Biochemist: This site on LolB, an outer-membrane lipoprotein from Gammaproteobacteria, mixes strands rich in glycine, alanine and serine with hydrophobic and charged side chains. How does a 74-residue minibinder complement such varied chemistry?

The target is: MFRPCPSATRHLLVALACGLLAGCATTPRPGEPRLSPAGRRAAIEAVDTWEARGRIALKTAGASGQGSFTWLQTGDRTVLRVAGPFGAEAREIRWDPDRLTVLSGQGEVAVDYAGPDAAERFLEEQLGWSLPMADARRWLVGLAGLASPASETLDSTGLLASLTQDGWVVSFDEYRTEGRIALPRKLVLQSAVGRIRLVIDQWRF

The starting binder is: DEEKFKDKLYDLAKQAPKLSKEEVRKKFKEIMEELEKENAKNGGGGSFNFFLYLNYYIFFQLAIKKFKKKRKKQ

Predicted starting complex, target first:
């Protein structure tokens, strides 16, 4: 009864694997080439679905608050979950360019806005202020919005450090590479209507 | 005090089918302003929490829908 000897094959594979590991043991050096701005933008835009989870603090006219958020983006559709301290009273807000819905904790639709700029109209109507939501989606991933001029400042690695767009000043900090893309982990949005601070604890990109 | 303000919003939702949208919005904001003032008096830290506002707003909108269904059936 003949059985192949796996030891010789295994030793060859181990030797090959050791050679590969030795070649892959190099530590990334500081100042490695970064994607060009256009290359990074293209890489981000090729990702259909991504998620950011973290903490949010806001201070605006007539309102303030701290809480947690989960932002799930799929194409132009956004699912945002927000909660107060310790995850209490989590609520879900969904929007795309033409619709916004707000759900209760039991999944009932409490609000349903239809038509263009639904999310902006909801914010303005309820809070007296708004965000340019298409631009804010891009700010979150460290890109300028497409719809209006932006004044940009880059850091030493070519990533956005700050921008001024649509009456907002946005700062970006604590970038970390997720896969092949550097993504910000701290944002501050400031305008005449107030200040929003985001700390992103986890990216799924 | 949470029950007090939920009761006020519930009563407003009951009246809402008989009011214009602008009147409903105005009355809702008056109740939320009263809540903010009471919160400040009780040492709540001054600023009104947006996430708490959102939860009261959701409660109110669901109550409005409930009374629209009830009125429609009657």
């Amino acid at each position: 009864m003949f059985r192949p000897c796996p030891s010789a094959t295994r030793h060859l594979l181990v030797a090959l694997a050791c050679g590969l590991l030795a070649g892959c043991a190099t530590t990334p050096r500081p100042g490695e080439p970064r994607l060009s701005p256009a290359g990074r933008r293209a890489a981000i835009e090729a990702v259909d679905t991504w998620e950011a989870r973290g903490r949010i603090a806001l201070k605006t006219a007539g309102a303030s608050g701290q809480g947690s958020f989960t932002w799930l983006q799929t194409g132009d559709r956004t699912v945002l979950r927000v909660a107060g301290p310790f995850g209490a009273e989590a609520r879900e807000i969904r929007w795309d360019p033409d619709r916004l819905t707000v759900l209760s904790g039991q999944g009932e639709v409490a609000v349903d806005y239809a038509g263009p700029d639904a999310a902006e109209r909801f914010l303005e109507e309820q809070l007296g202020w708004s965000l340019p939501m298409a631009d804010a989606r891009r700010w979150l991933v460290g890109l300028a919005g497409l719809a209006s001029p932006a004044s940009e400042t880059l850091d030493s690695t070519g990533l956005l450090a700050s921008l001024t767009q649509d009456g907002w000043v946005v700062s970006f900090d604590e970038y970390r590479t997720e896969g092949r893309i550097a993504l910000p982990r701290k944002l501050v949005l400031q305008s005449a209507v107030g200040r929003i601070r985001l700390v992103i604890d986890q990216w799924r990109f | 005090d949470e029950e007090k303000f939920k009761d006020k919003l519930y009563d407003l939702a009951k009246q809402a089918p008989k009011l214009s949208k602008e009147e409903v919005r105005k009355k809702f904001k008056e109740i939320m302003e009263e809540l903010e003032k009471e919160n400040a008096k009780n040492g709540g830290g001054g600023s009104f929490n947006f996430f708490l506002y959102l939860n009261y707003y959701i409660f109110f909108q669901l109550a409005i829908k409930k009374f629209k269904k009830k009125r429609k059936k009657q």

Structural biologist: We can follow that through variants, each made from the current lead, meaning the best design so far. All the structures and changes in binding are predicted, and none is measured.

Biochemist: What comes of changing the binder's asparagine 49 to glutamine and isoleucine 58 to tyrosine?

Structural biologist: That variant ranks far worse than the start. Asn49 only grazes the target, but Ile58, on the binder's third helix, nestles against target Arg91, Val102, Ser104 and Ala110. Tyrosine may be too bulky there, though the variant has no reliable pose to confirm it.

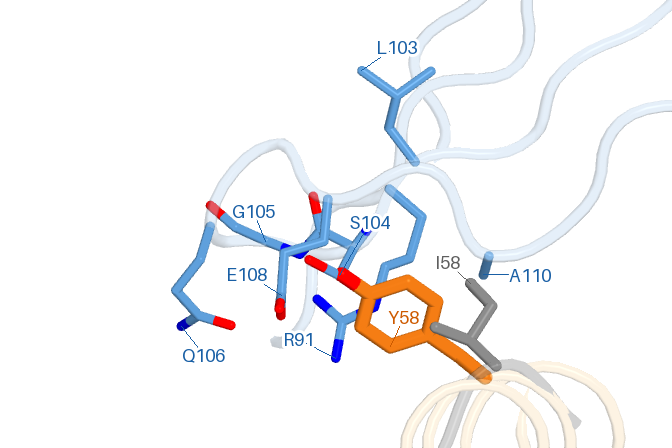
Isoleucine 58 to tyrosine, overlaid on the earlier pose near target Arg91, Ser104 and Ala110, with the old side chain gray, the new orange and target residues blue. Here and below, any dashes link polar atoms that lie close in one sampled model; the text follows the consensus of the predictions, so the two can differ.

Biochemist: And isoleucine 58 to phenylalanine, with lysine 65 to glycine?

Structural biologist: It comes out far behind in the prediction, with its placement uncertain. Glycine cannot reproduce the hydrogen bond from Lys65 to the backbone of target Val109 and may loosen the helix, while the ring could crowd position 58.

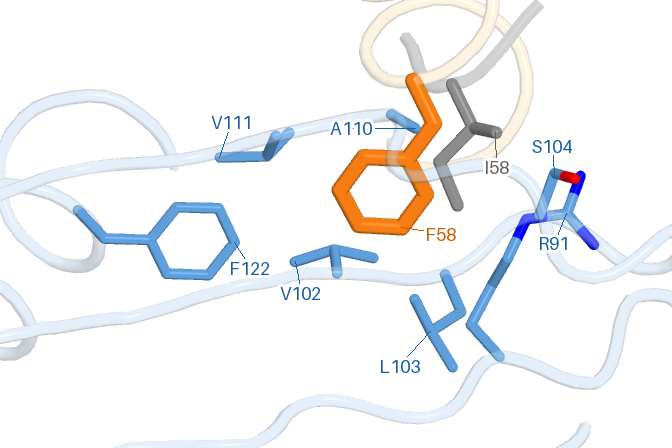
Isoleucine 58 to phenylalanine, with target Arg91, Val102 and Ala110.

Biochemist: What about phenylalanine 50 to methionine and tyrosine 57 to leucine?

Structural biologist: The modelled interaction gets stronger, making this the current lead. Met50 keeps the contacts with target Leu58, Leu127 and the Ser64 backbone, and adds Ala63. Leu57 gives up a hydrogen bond to target Gln126 but reaches Phe122, and binder Leu54 now meets target Arg91. Better nonpolar fit may be responsible, though neither edit can be credited alone.

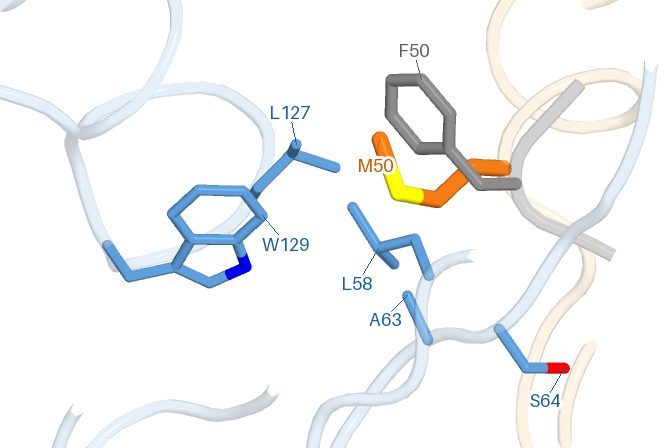
Phenylalanine 50 to methionine, with target Leu58, Ala63, Ser64 and Leu127.

Biochemist: How do lysine 29 to glutamate and lysine 65 to glutamate fare?

Structural biologist: Together they rank far worse, and no dependable pose emerges. Lys29 lies near target Glu125, and Lys65 donates a hydrogen bond to target Val109. Glutamate cannot donate that bond and could be repelled by nearby acidic groups.

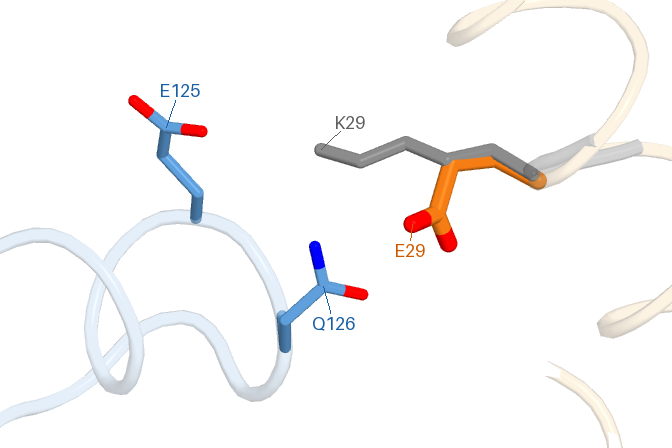
Lysine 29 to glutamate, overlaid on the earlier pose beside target Glu125 and Gln126.

Biochemist: Suppose we change phenylalanine 48 to methionine and isoleucine 58 to valine.

Structural biologist: This comes out ahead in the prediction, and both edits carry forward. Met48, in the loop before the third helix, keeps its backbone hydrogen bond to target Ser64 and adds one to Gly62. Val58 rests on just Ser104 and Ala110 of the target, while binder Phe51 gains target Ala83. The smaller valine may let the helix settle more comfortably.

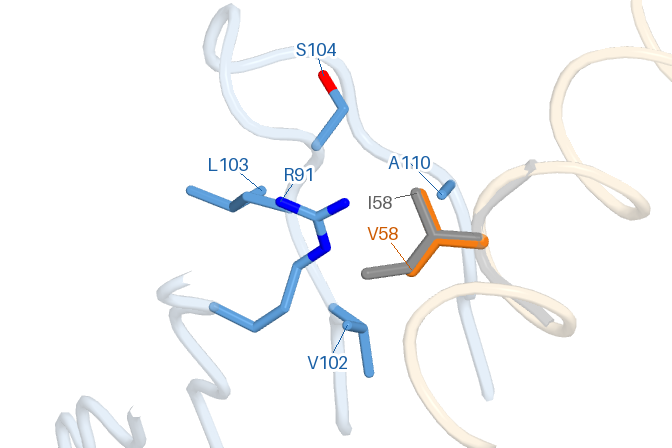
Isoleucine 58 to valine, with target Arg91, Val102, Ser104 and Ala110.

Biochemist: What happens with methionine 48 to aspartate and lysine 65 to methionine?

Structural biologist: The modelled interaction gets much weaker. Asp48 lies against target Pro85, without the backbone bonds to Gly62 and Ser64, and Met65 cannot supply lysine's bond to target Val109. The salt bridge from binder Arg25 to target Glu125 also goes, so several polar anchors disappear together.

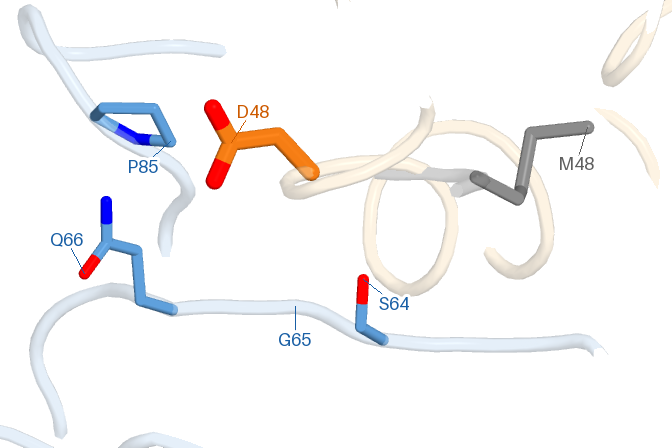
Methionine 48 to aspartate near target Ser64 and Pro85, with the old binder overlaid on the new pose.

Biochemist: And lysine 29 to histidine, plus asparagine 49 to serine?

Structural biologist: That pair ranks far worse. In the current lead, Lys29 hydrogen-bonds to the backbone of target Glu125 and Gln126, whereas histidine, perhaps too short, makes no lasting contact. Position 49 stays peripheral, but its neighbour Met48 loses both backbone bonds, and binder Tyr53 loses its bond to the backbone of target Gln126.

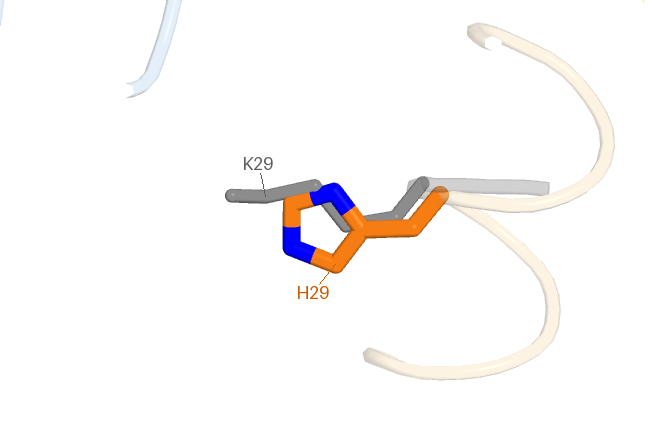
Lysine 29 to histidine, with the old binder overlaid on the new pose and no target residue close enough to draw.

Biochemist: What do phenylalanine 51 to lysine and leucine 57 to phenylalanine do?

Structural biologist: They weaken the modelled interaction. Phe51 covers target residues Gly65 to Gly67 and Val82 to Gly84, a glycine-rich surface that probably suits a flat ring. Lys51 reaches target Glu89 but covers only part of that patch. Phe57 keeps leucine's partners. The binder also shifts, making new backbone bonds to target Gln66 while losing others.

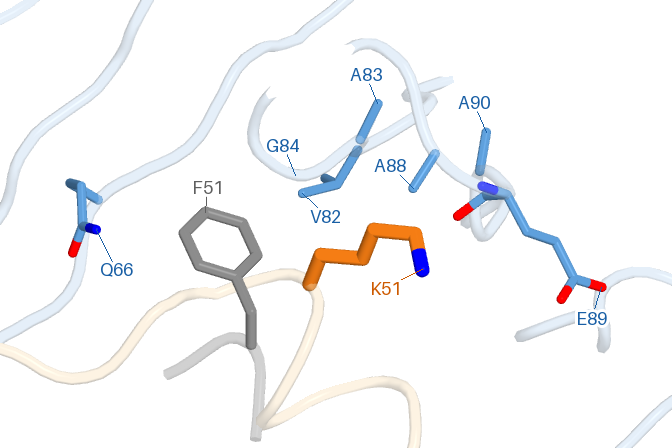
Phenylalanine 51 to lysine, with target Val82, Ala83, Gly84 and Glu89.

Biochemist: How about valine 58 to phenylalanine with glutamine 61 to glutamate?

Structural biologist: The prediction puts it far behind and cannot place it reliably. Val58 and Gln61 both lean on target Ala110. A ring at 58 may again be too large, and glutamate would bring a charge against the target's nonpolar Ala110 and Val111.

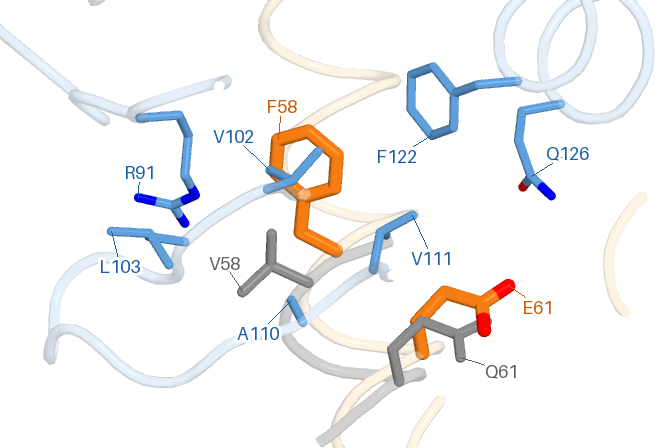
Valine 58 to phenylalanine and glutamine 61 to glutamate, with target Val102, Ala110 and Val111.

Biochemist: In the loop, what follows from serine 47 to leucine and methionine 48 to lysine?

Structural biologist: The variant ranks worse. Leu47 touches target Lys59, Gly62 and Ser64, and Lys48 keeps its backbone bonds while adding a bond to target Gln126, so the local contacts don't explain it. Elsewhere, binder Lys29 loses its bond to target Glu125, and binder Asn55 leaves target Glu89.

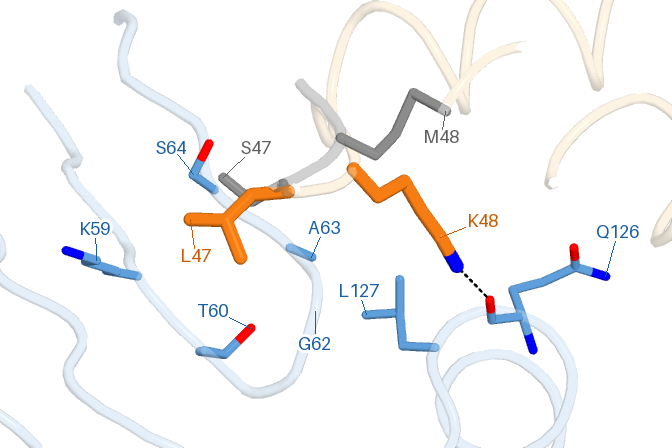
Serine 47 to leucine and methionine 48 to lysine, with target Lys59, Gly62, Ser64 and Gln126.

Biochemist: And lysine 21 to glutamate, with methionine 50 to phenylalanine?

Structural biologist: It ranks better and becomes the current lead. Position 21 has no persistent target contact either way. The restored Phe50 sits against target Ala63 and Leu127, and binder Ser47 gains a hydrogen bond to target Ser64 as binder Met48 loses one to target Gly62. These contacts give no clear reason for the gain, and the charge change could contribute indirectly.

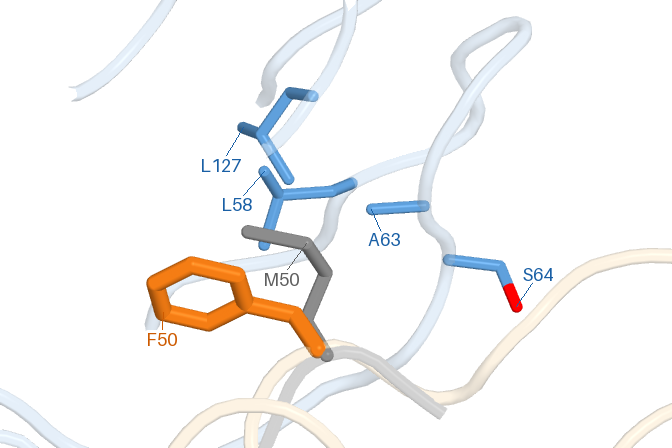
Methionine 50 to phenylalanine, with target Leu58, Ala63, Ser64 and Leu127.

Biochemist: Where do leucine 54 to tyrosine and lysine 65 to tryptophan land?

Structural biologist: Far behind in the prediction, without a trustworthy pose. Leu54 fits among target Arg91, Ile93 and Val102, where tyrosine may lack room. Tryptophan also removes the flexible amine that bonds to target Val109.

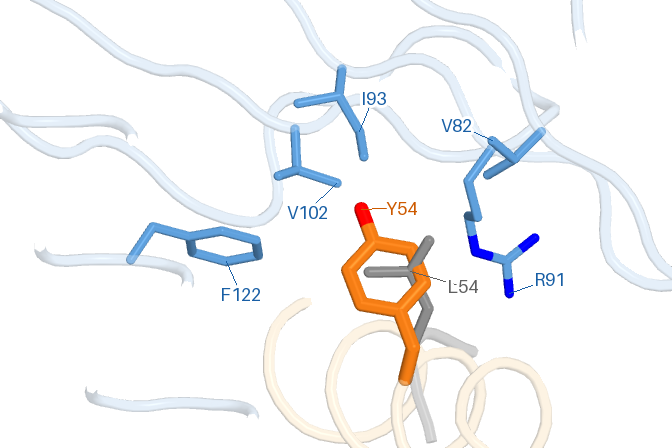
Leucine 54 to tyrosine, with target Arg91, Ile93 and Val102.

Biochemist: What about leucine 52 to asparagine and valine 58 to asparagine?

Structural biologist: The modelled interaction becomes much weaker. Position 52 hardly engages the target with either residue. Asn58 gains a hydrogen bond to the backbone of target Leu103 but stops packing against Ser104, and binder Ser47 loses its backbone bond to target Ser64. The new bond may not repay the cost of stripping water from an amide.

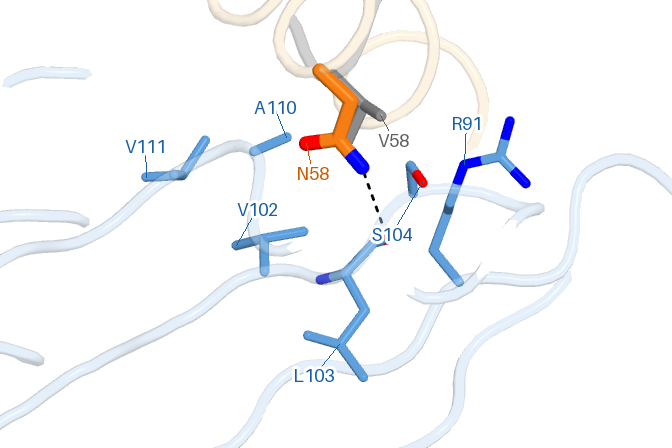
Valine 58 to asparagine, with target Leu103, Ser104 and Ala110.

Biochemist: Take phenylalanine 51 to threonine and glutamine 61 to tryptophan.

Structural biologist: That variant ranks far worse, and it docks differently. Thr51 hydrogen-bonds to target Gln126, while Trp61 takes over part of Phe51's old patch, at target Gln66, Gly67 and Gly84. That suggests the patch favors an aromatic ring.

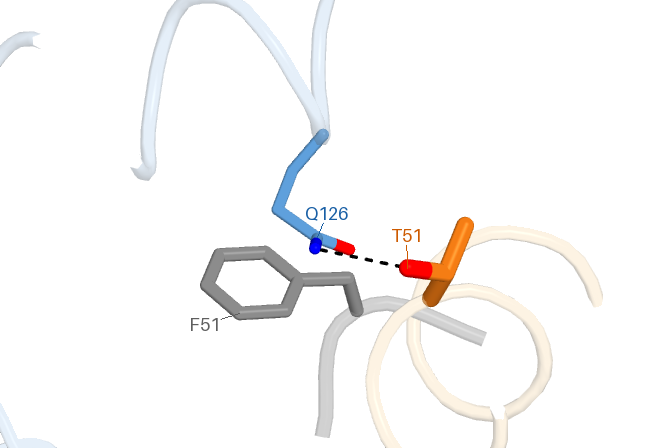
Phenylalanine 51 to threonine near target Gln126, with the old binder overlaid on the new pose.

Biochemist: How does valine 58 to alanine do alongside leucine 62 to glutamate?

Structural biologist: It falls far behind in the prediction. Ala58 touches target Arg91 instead of Ser104 and Ala110. Leu62 lies against target Glu108 and Ala110, but Glu62 only brushes the surface, possibly because the two acids repel. Binder Arg25 also loses its salt bridge.

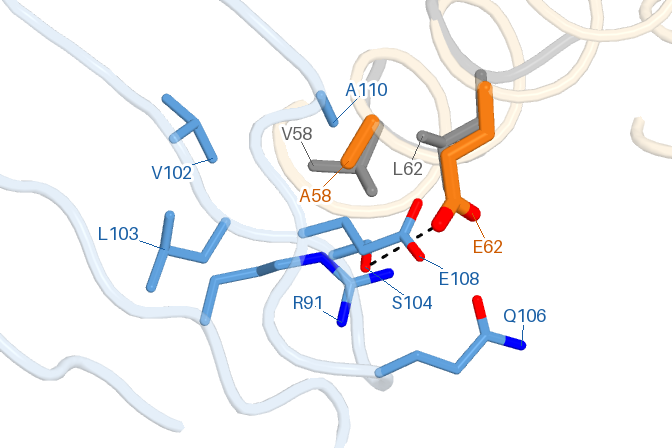
Valine 58 to alanine and leucine 62 to glutamate, with target Arg91, Ser104, Glu108 and Ala110.

Biochemist: And leucine 52 to glutamine with leucine 57 to phenylalanine?

Structural biologist: The modelled interaction is much weaker. Position 52 loses only a glancing contact, and Phe57 retains target Val111, Phe122 and Gln126. However, binder Lys29 loses its bonds to target Glu125 and Gln126, and binder Ser47 its backbone bond to target Ser64. Both variants with Phe57 disturb Lys29, hinting that the ring nudges the binder, though neither isolates it.

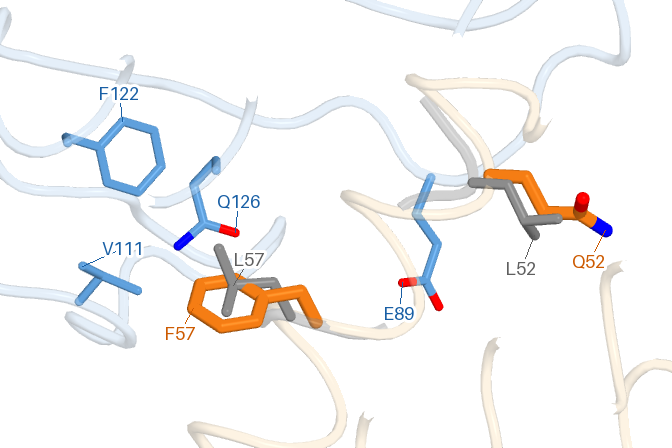
Leucine 57 to phenylalanine and leucine 52 to glutamine, with target Glu89, Val111, Phe122 and Gln126.

Biochemist: What is the effect of phenylalanine 28 to tyrosine and leucine 62 to methionine?

Structural biologist: The design ranks worse. Position 28 still just skims target Gln126, and Met62 adds target Ser104 to leucine's partners. Binder Lys29 again loses both bonds to the target backbone, which may outweigh the extra packing.

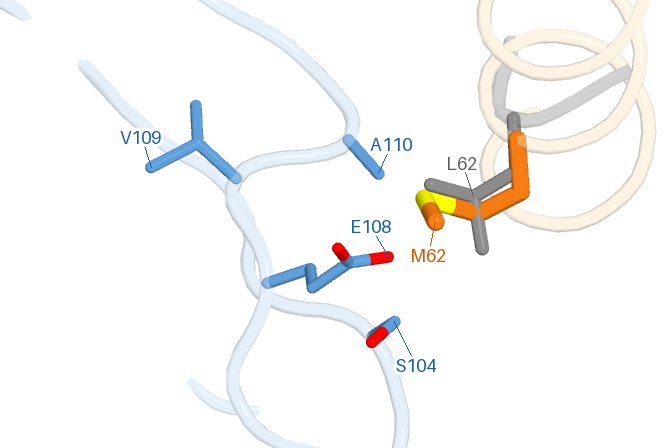
Leucine 62 to methionine, with target Ser104, Glu108 and Ala110.

Biochemist: What about phenylalanine 51 to glycine and tyrosine 53 to phenylalanine?

Structural biologist: They come out far behind in the prediction. Glycine has no side chain to cover Phe51's patch. Phe53 meets target Leu127 but, lacking the hydroxyl, loses tyrosine's hydrogen bonds to target Gln126. The pose shifts, and binder Arg25 and Lys29 lose their polar links too.

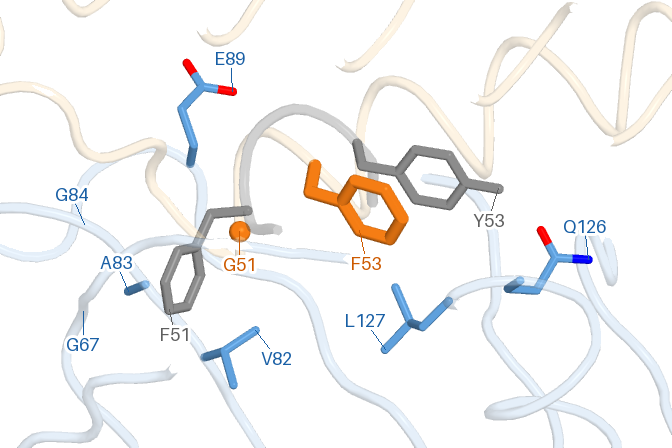
Phenylalanine 51 to glycine and tyrosine 53 to phenylalanine, with target Val82, Ala83, Gln126 and Leu127.

Biochemist: Which design is best overall?

Structural biologist: The current lead, which ranks far better than the start and has a confidently predicted interface. It carries lysine 21 to glutamate, phenylalanine 48 to methionine, tyrosine 57 to leucine and isoleucine 58 to valine.

Its sequence is: DEEKFKDKLYDLAKQAPKLSEEEVRKKFKEIMEELEKENAKNGGGGSMNFFLYLNYLVFFQLAIKKFKKKRKKQ

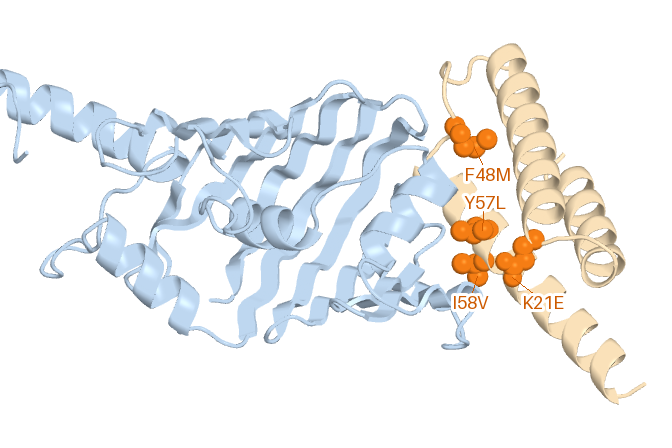
The whole final complex, with the target pale blue, the binder pale orange and side chains that differ from the start as orange spheres.

Biochemist: So what does this target want from a binder?

Structural biologist: The predictions favor a closely fitted, largely hydrophobic face on the binder's third helix. That means an aromatic ring at 51 over the glycine-rich strands, phenylalanine or methionine at 50, leucines at 54, 57 and 62, and a compact valine at 58 against target Ser104 and Ala110.

They also favor polar anchors around that face. The binder's backbone at 47, 48 and 50 hydrogen-bonds to target Ser64. Binder Arg25, Lys29 and Tyr53 hold the target helix at Glu125 and Gln126, binder Asn55 bonds to target Arg91, and binder Lys65 reaches the backbone of target Val109.

Because the edits come in pairs, each individual preference is an inference. Still, the predictions argue against aromatic rings at binder positions 54, 57 and 58, a polar or very small residue at 58, removing the ring at 51, replacing Lys29 or Lys65, and putting acidic side chains at 48, 61 or 62.